# Substitutions in a minibinder against a Puccinia Ecp2 domain protein

Target, the Ecp2 effector protein domain-containing protein of Puccinia graminis f. sp. tritici: MTKMAVYTFFFLISLSTRSSILATDKICSATFTANKDDCAKARTFIPYTGPADNQVFDSKDVEKGKSGTCRISVSSKGDAANASASKKDIEAAIDDILSCSNSAGIAVIQGKVGTFEIDISQP

Starting design, a 67-residue minibinder: QEERERLINRLFEYAKKKGSLILDYILERVKNKKPSPERKEDFKEAIKKRVKDPRILKEFIRVVESA

Here is the predicted structure of the unmutated complex.
């Protein structure tokens, strides 16, 4: 147990460092602080389509959720008519931005088709 | 102007070569738009984390500052 735990700890530290550099495709806000509870409500207003186990964001517009100090916007960056991203990936991007010290910023992710911007900012 | 546009185009090619969604996003935001001073600082910090070549870094920072 003790030897296996130490070995796993070192391995996980290395993977976490690499994963943070590669997986964290975001810009954290240094000056605006969003309330995490407000953002928890705001994110529920982002529209998704599809069955419960495979929901996607495929709106052609900028979609916004707002609550208190938190405004979350989601949009595709390009002009692709069939742009789509899984809800799982959009939610992970929101979680990544919320992990910033001020719970605000920008994430850019590759969707199933196209690239997507997630922005947590002032309402 | 034309010189700024040529520089931005070179940096887009760099961002594509590196496969960086964040560098590409920053360049789009400073190409024809004026981000707030606070957002410019956030962009510069993100660039510093991703660009190691000091010549390319200096050019990226200049493009953000001049937006």
């Amino acid at each position: 147990m003790t030897k296996m735990a130490v070995y796993t700890f070192f391995f996980l530290i290395s993977l976490s460092t690499r994963s943070s550099i590669l997986a964290t495709d975001k810009i954290c806000s240094a000056t605006f602080t969003a309330n995490k509870d407000d953002c928890a409500k705001a994110r529920t207003f982002i529209p998704y389509t599809g069955p419960a186990d495979n929901q996607v964001f495929d709106s052609k517009d900028v979609e916004k959720g707002k609550s208190g100090t938190c405004r979350i916007s989601v949009s595709s960056k390009g002009d692709a008519a069939n742009a789509s991203a899984s809800k799982k990936d959009i939610e992970a991007a929101i979680d990544d931005i919320l992990s910033c010290s001020n719970s605000a910023g920008i994430a850019v992710i590759q969707g199933k088709v196209g690239t997507f911007e997630i922005d947590i900012s002032q309402p | 102007q034309e010189e700024r546009e040529r520089l931005i185009n070179r940096l887009f090619e760099y961002a594509k070569k590196k496969g960086s969604l964040i560098l590409d996003y920053i360049l789009e935001r400073v190409k024809n738009k004026k981000p707030s001073p606070e957002r410019k600082e956030d962009f510069k910090e993100a660039i510093k984390k991703r660009v190691k070549d000091p010549r390319i870094l200096k050019e990226f920072i200049r493009v953000v500052e001049s937006a």

The site consists mainly of β-strands. The target presents a hydrophobic patch formed by I27, I106 and V108, with the charged K77 and E117 nearby and a loop running from S29 to T31. The binder meets this surface with its second and third helices.

All structures and binding outcomes here are computed predictions, not measurements. Each candidate is made from the running best and compared with it, and substitutions carry forward only when a candidate becomes the running best.

## 1. Positions 29, 30 and 38

The first candidate changes R to K at position 29, V to A at position 30 and E to A at position 38. Binder R29 forms a salt bridge with target E117, V30 has no consistent contact, and E38 rests against target T31. Following these substitutions, the complex is predicted to be more stable, and the candidate becomes the running best.

K29 keeps the salt bridge, A30 stays out of contact and A38 only grazes T31. The contacts do not explain the gain, and no single substitution can be credited.

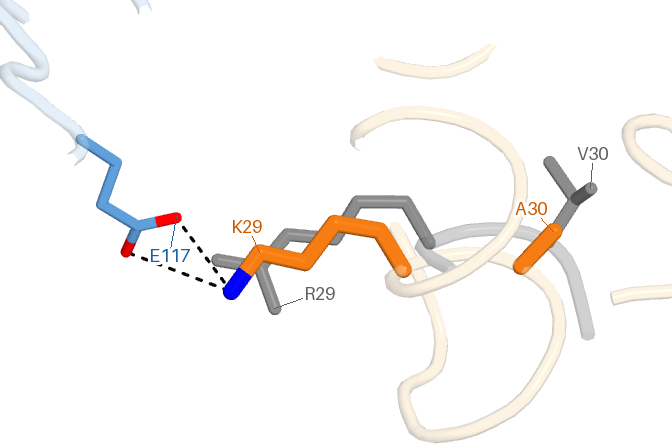
R to K at position 29 and V to A at position 30 near target E117, with old side chains gray, new ones orange and target residues blue. Throughout, dashed lines are the polar contacts of just the one model drawn; some don't hold up in repeat predictions, and the text doesn't count them.

## 2. Positions 25 and 39

This candidate changes Y to R at position 25 and R to L at position 39. Binder Y25 lies against target I106, V108 and E117, hydrogen bonding to the last, while R39 contacts I106 and pairs with target D119. The modeled pair appears to impair binding severely.

No reliable bound structure emerges. Leucine cannot pair with D119, and R25 may bring positive charge too near target K77; either could contribute.

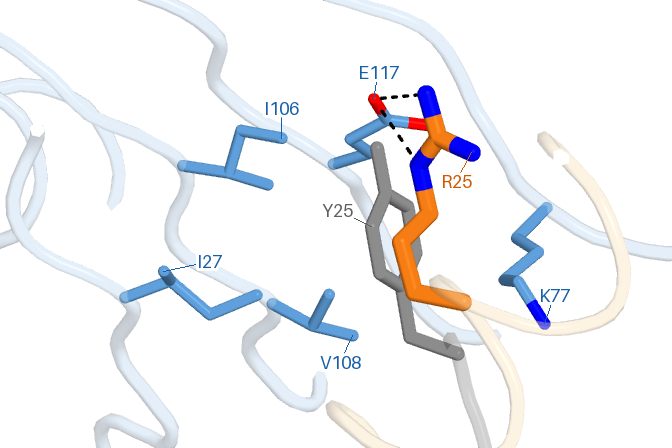
Y to R at position 25, with target I27, K77, I106, V108 and E117.

## 3. Positions 25 and 28

The substitutions are Y to D at position 25 and E to D at position 28. Binder Y25 contacts target I106, V108 and E117, while E28 only brushes K77. The model suggests that the pair leaves affinity higher than before, and this becomes the running best.

Both aspartates form salt bridges with K77. Binder D25 still touches V108 and E117, and binder F43 gains contact with I106. Added charge pairing at the lysine plausibly outweighs the repulsion between binder D25 and E117.

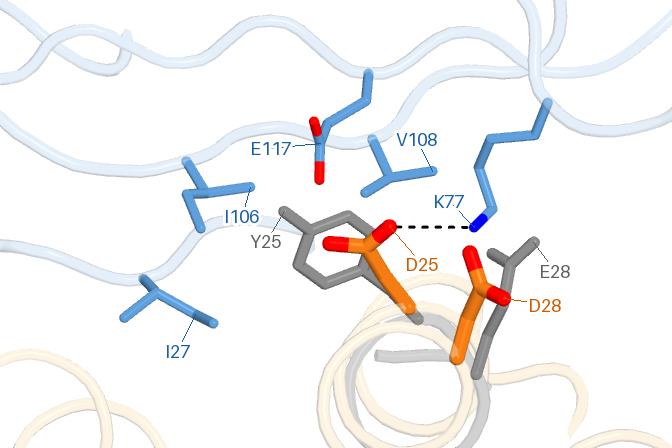
Y to D at position 25 and E to D at position 28, with target K77, V108 and E117.

## 4. Position 29

The only substitution is K to L at position 29, where the lysine pairs with target E117. With leucine, the binder is predicted to bind far less tightly.

The model cannot place the binder with confidence. The likely cause is the loss of a positive partner for E117, which also has the acidic binder D25 beside it.

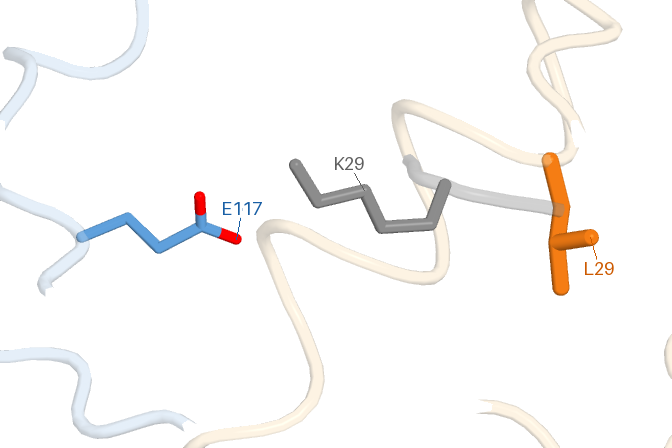
K to L at position 29, overlaid on the earlier pose, with target E117.

## 5. Positions 22, 39 and 43

This candidate changes I to T at position 22, R to L at position 39 and F to Y at position 43. Binder I22 covers target D25, K26, I27 and V108; R39 engages I106 and D119; F43 lies on I27 and I106. The predicted result is much worse.

The binding geometry is uncertain. Two hydroxyl groups enter a largely hydrophobic contact and the partner of D119 is removed, but these effects cannot be separated.

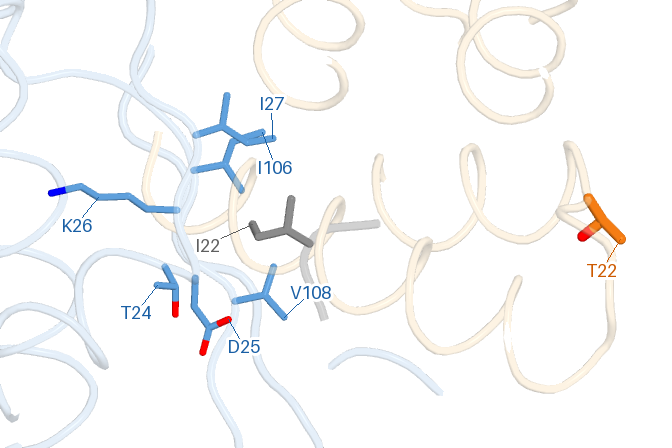
I to T at position 22, overlaid on the earlier pose, with target D25, K26, I27 and V108.

## 6. Positions 21, 25 and 28

The substitutions are L to K at position 21, D to Y at position 25 and D to P at position 28. Binder L21 contacts target V108 and I109, and both aspartates pair with K77. In the prediction, the combination impairs binding greatly.

K21 makes a backbone hydrogen bond to target D25. Y25 settles against target residues 25–27 and 106–108, hydrogen bonding to their backbone, while P28 has no lasting contact. These gains apparently cannot replace the lost salt bridges to K77 and between binder K29 and E117. Proline may also distort the helix.

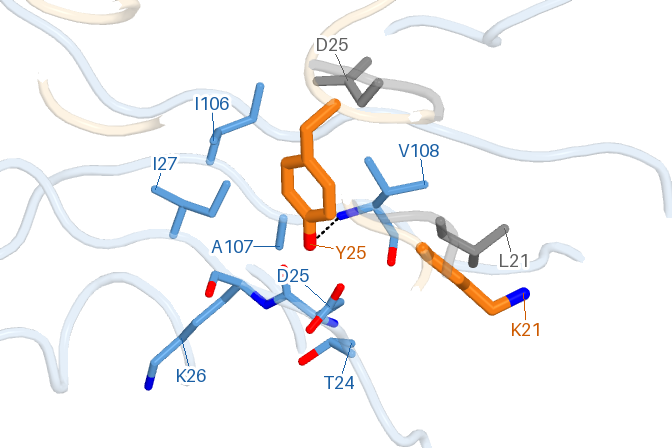
D to Y at position 25 and L to K at position 21, with target D25, K26, I27 and V108.

## 7. Position 39

Here the change is R to N at position 39, where the arginine lies on target I106 and pairs with D119. Following it, the computed complex is far less stable.

No dependable pose is found. This candidate isolates position 39 and suggests that polarity alone is insufficient: asparagine lacks both arginine's reach and its charge.

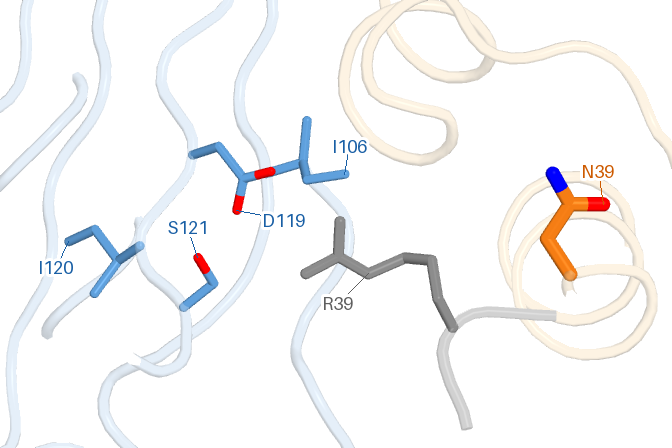
R to N at position 39, overlaid on the earlier pose, with target I106 and D119.

## 8. Position 38

The substitution is A to L at position 38, where alanine makes only marginal contact with target T31. The modeled change appears to impair binding sharply.

The binder has no well-defined placement. A branched hydrophobic side chain may fit poorly beside the target loop, although size alone is an unlikely explanation, since the starting design accommodates glutamate here.

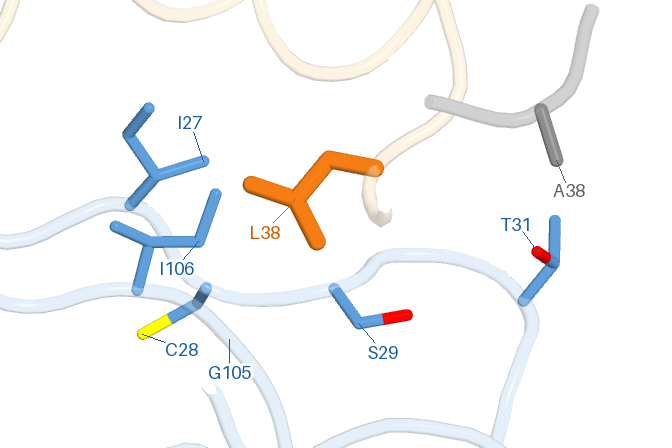
A to L at position 38, overlaid on the earlier pose, with target S29, T31 and I106.

## 9. Position 50

This candidate changes R to I at position 50, where the arginine hydrogen bonds to the backbone of target K26. The model suggests that affinity stays about where it was, and the running best is retained.

I50 makes no persistent contact. The salt bridge from binder D24 to K77 also disappears, as do the contacts of binder D25 with E117 and F43 with I106. These interactions seem dispensable in this setting.

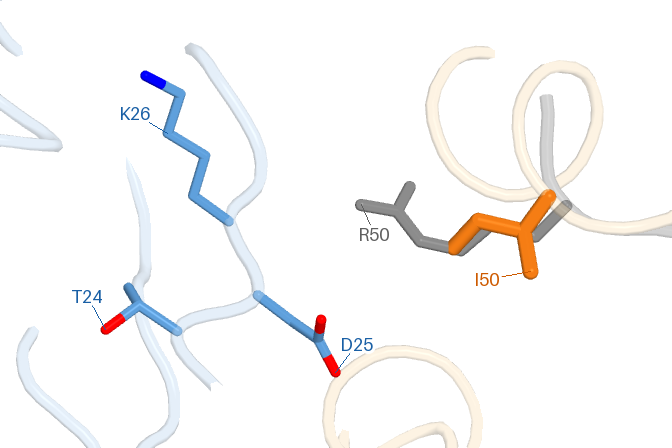
R to I at position 50, with target T24, D25 and K26.

## 10. Positions 29, 39 and 43

The substitutions are K to E at position 29, R to P at position 39 and F to L at position 43. Binder K29 and R39 pair with target E117 and D119 respectively, and F43 covers I27 and I106. With all three changes, the binder is expected to bind much less tightly.

No trustworthy complex is obtained. Both acids lose their partners, E29 probably repels E117, and proline may disturb the third helix.

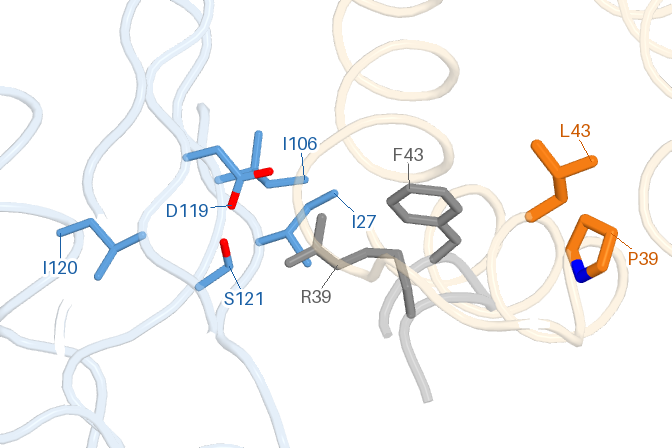
R to P at position 39 and F to L at position 43, overlaid on the earlier pose, with target I27, I106 and D119.

## 11. Positions 22, 39 and 50

This candidate changes I to V at position 22, R to E at position 39 and R to Q at position 50. Binder I22 spans target residues 25–27 and V108, R39 engages I106 and D119, and R50 bonds to the K26 backbone. The computed outcome is far worse.

The binder shifts. V22 no longer reaches V108, E39 loses steady contact, and Q50 hydrogen bonds to target D25. Contacts from binder D24 and D25 to K77 are also lost. Charge reversal near D119 is a likely contributor, given candidate 7.

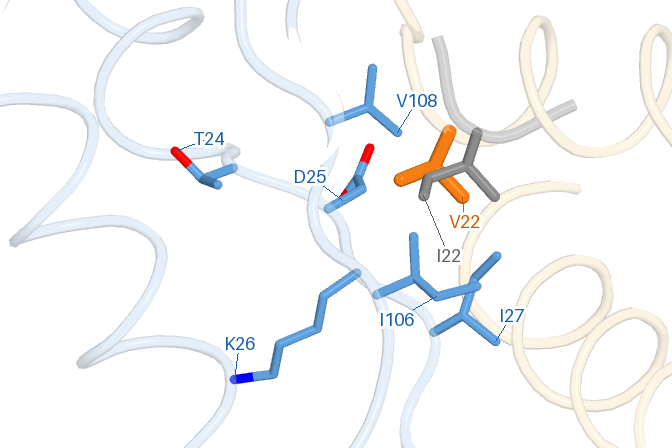
I to V at position 22, with target D25, K26, I27 and V108.

## 12. Position 46

The change is A to D at position 46, where alanine sits against target I27. According to the model, it probably impairs binding.

D46 still touches I27, and binder D24 loses its salt bridge with K77. Candidate 9 tolerates that loss, so the likelier cost is placing a carboxylate against a hydrophobic side chain.

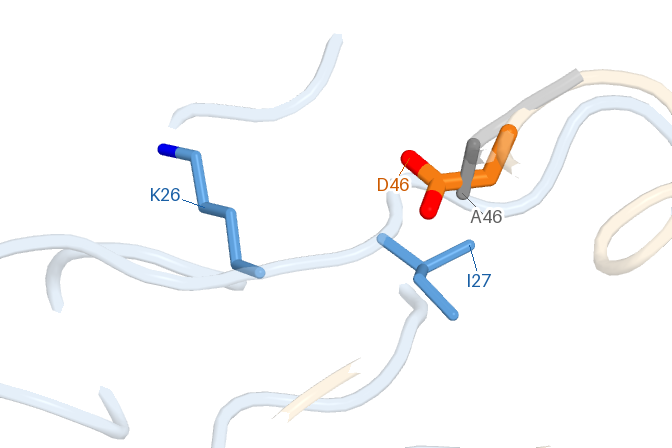
A to D at position 46, with target K26 and I27.

## 13. Position 29

The substitution is K to R at position 29, restoring the starting residue where lysine pairs with target E117. Following it, the complex is predicted to be more stable, and the candidate becomes the running best.

R29 forms salt bridges with both E117 and D119, although binder D25 rests less closely on K77 while still pairing with it. The broad guanidinium group probably helps by spanning both acids.

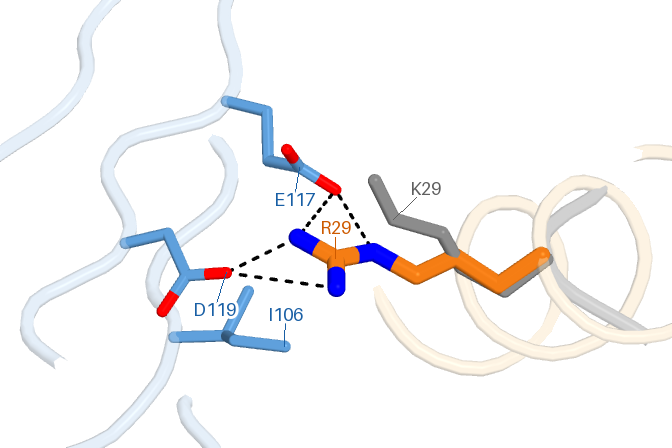
K to R at position 29, with target I106, E117 and D119.

## 14. Position 12

This candidate changes F to M at position 12, a first-helix residue with no regular target contact. The modeled substitution appears to impair binding greatly.

M12 also stays off the target, while binder A38 and R39 gain contact with target F32 and binder D42 hydrogen bonds to S29. These contacts do not explain the decline. Phenylalanine may support the binder's own fold.

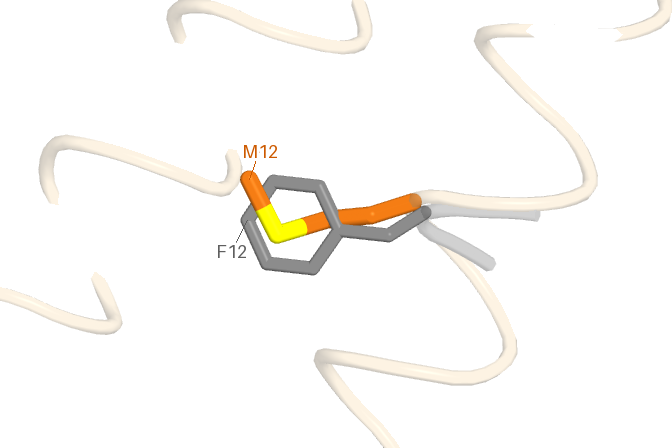
F to M at position 12, with no target residue close enough to be drawn.

## 15. Positions 38 and 41

The substitutions are A to G at position 38 and E to I at position 41. Binder A38 skims target T31, and E41 has no sustained contact. The model suggests that affinity ends up far lower than before.

The pose is unresolved. Little direct contact is at stake, so an indirect cause is plausible, such as glycine loosening the third helix.

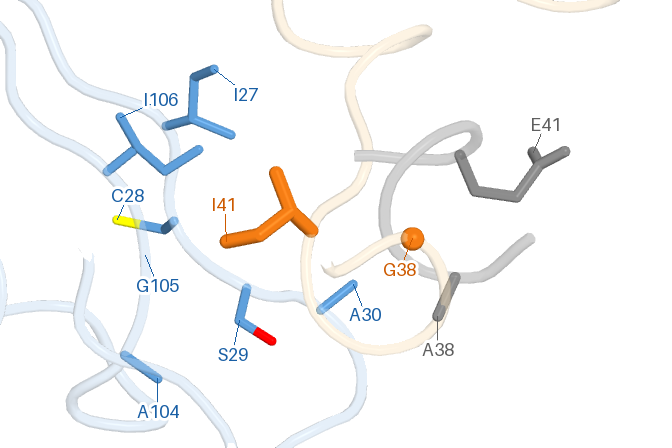
E to I at position 41 and A to G at position 38, overlaid on the earlier pose, with target S29, A30 and I106.

## 16. Positions 39 and 57

This candidate changes R to L at position 39 and L to R at position 57. Binder R39 engages target I106 and D119, while L57, in the fourth helix, has no stable target contact. With this pair, predicted binding is much weaker.

The binder moves, L39 only grazes I106, and R57 stays out of contact. Losing R39 could account for the result, though replacing L57 may also disturb the fold.

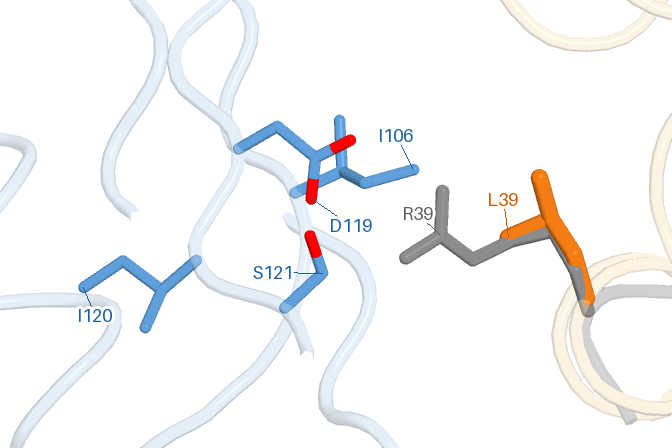
R to L at position 39, with target I106 and D119.

## 17. Positions 25, 39 and 42

The substitutions are D to Y at position 25, R to A at position 39 and D to E at position 42. Binder D25 pairs with target K77, R39 pairs with D119, and D42 touches S29 and hydrogen bonds to the A30 backbone. The prediction is far worse.

No credible pose results. Two salt-bridging side chains are removed, and the longer E42 may fit the loop poorly; their individual contributions are unknown.

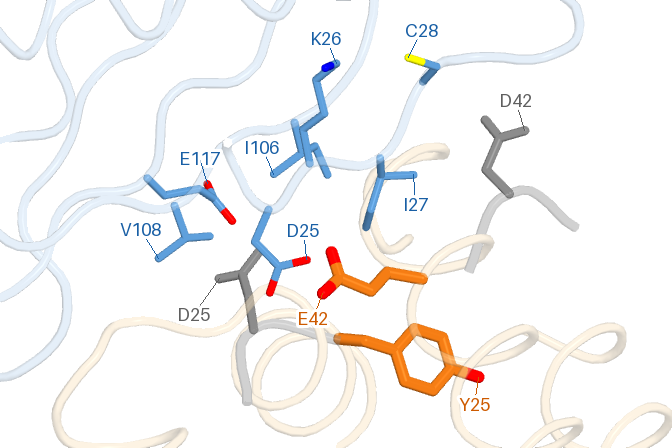
D to Y at position 25 and D to E at position 42, overlaid on the earlier pose, with target I27, I106, V108 and E117.

## 18. Positions 25 and 43

This candidate changes D to S at position 25 and F to L at position 43. Binder D25 pairs with target K77 and touches V108 and E117, while F43 covers I27 and I106. In the model, the pair greatly impairs binding.

S25 hydrogen bonds to E117 but gives up K77, and L43 scarcely reaches either isoleucine. New contacts from binder R29 to I106 and D42 to S29 apparently do not offset the lost charge pair and aromatic packing.

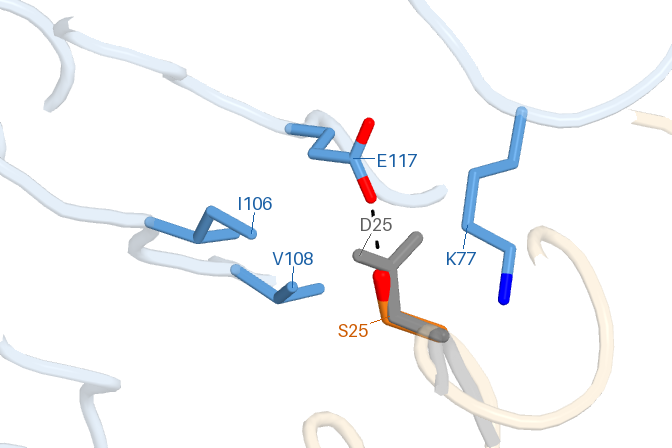
D to S at position 25, with target K77, I106, V108 and E117.

## Final design and the target's preferences

The best design overall is candidate 13: QEERERLINRLFEYAKKKGSLILDDILDRAKNKKPSPARKEDFKEAIKKRVKDPRILKEFIRVVESA

It differs from the start by Y to D at position 25, E to D at position 28, V to A at position 30 and E to A at position 38. Its interface is modeled with confidence, and its predicted binding is far better than that of the starting design.

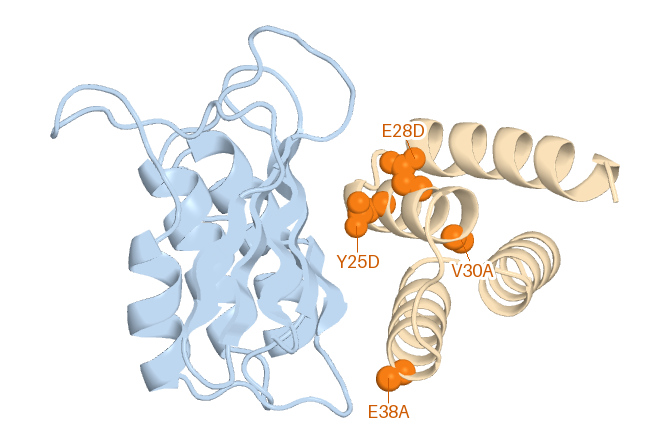
The final complex, with the target pale blue, the binder pale orange and side chains that differ from the start as orange spheres.

The predictions favor hydrophobic packing flanked by matched charges. Binder L21, I22, I26, F43 and A46 cover the patch around target I27, I106 and V108. Support for their exact identities is limited, because positions 21, 22 and 43 change only in combinations and position 26 is untested. Binder D42 holds the loop at target S29 and A30.

On the charged flanks, the predictions favor aspartates at binder positions 25 and 28, joining D24 around target K77, and arginines at 29 and 39 facing target E117 and D119. Arginine outperforms lysine at 29, and every candidate lacking R39 is predicted to fare far worse. Position 50 appears more permissive.

The predictions argue against removing the positive charge at 29 or 39, placing an acid at 46 against target I27, putting leucine at 38, or exchanging binder F12 for methionine, even though it lies outside the interface.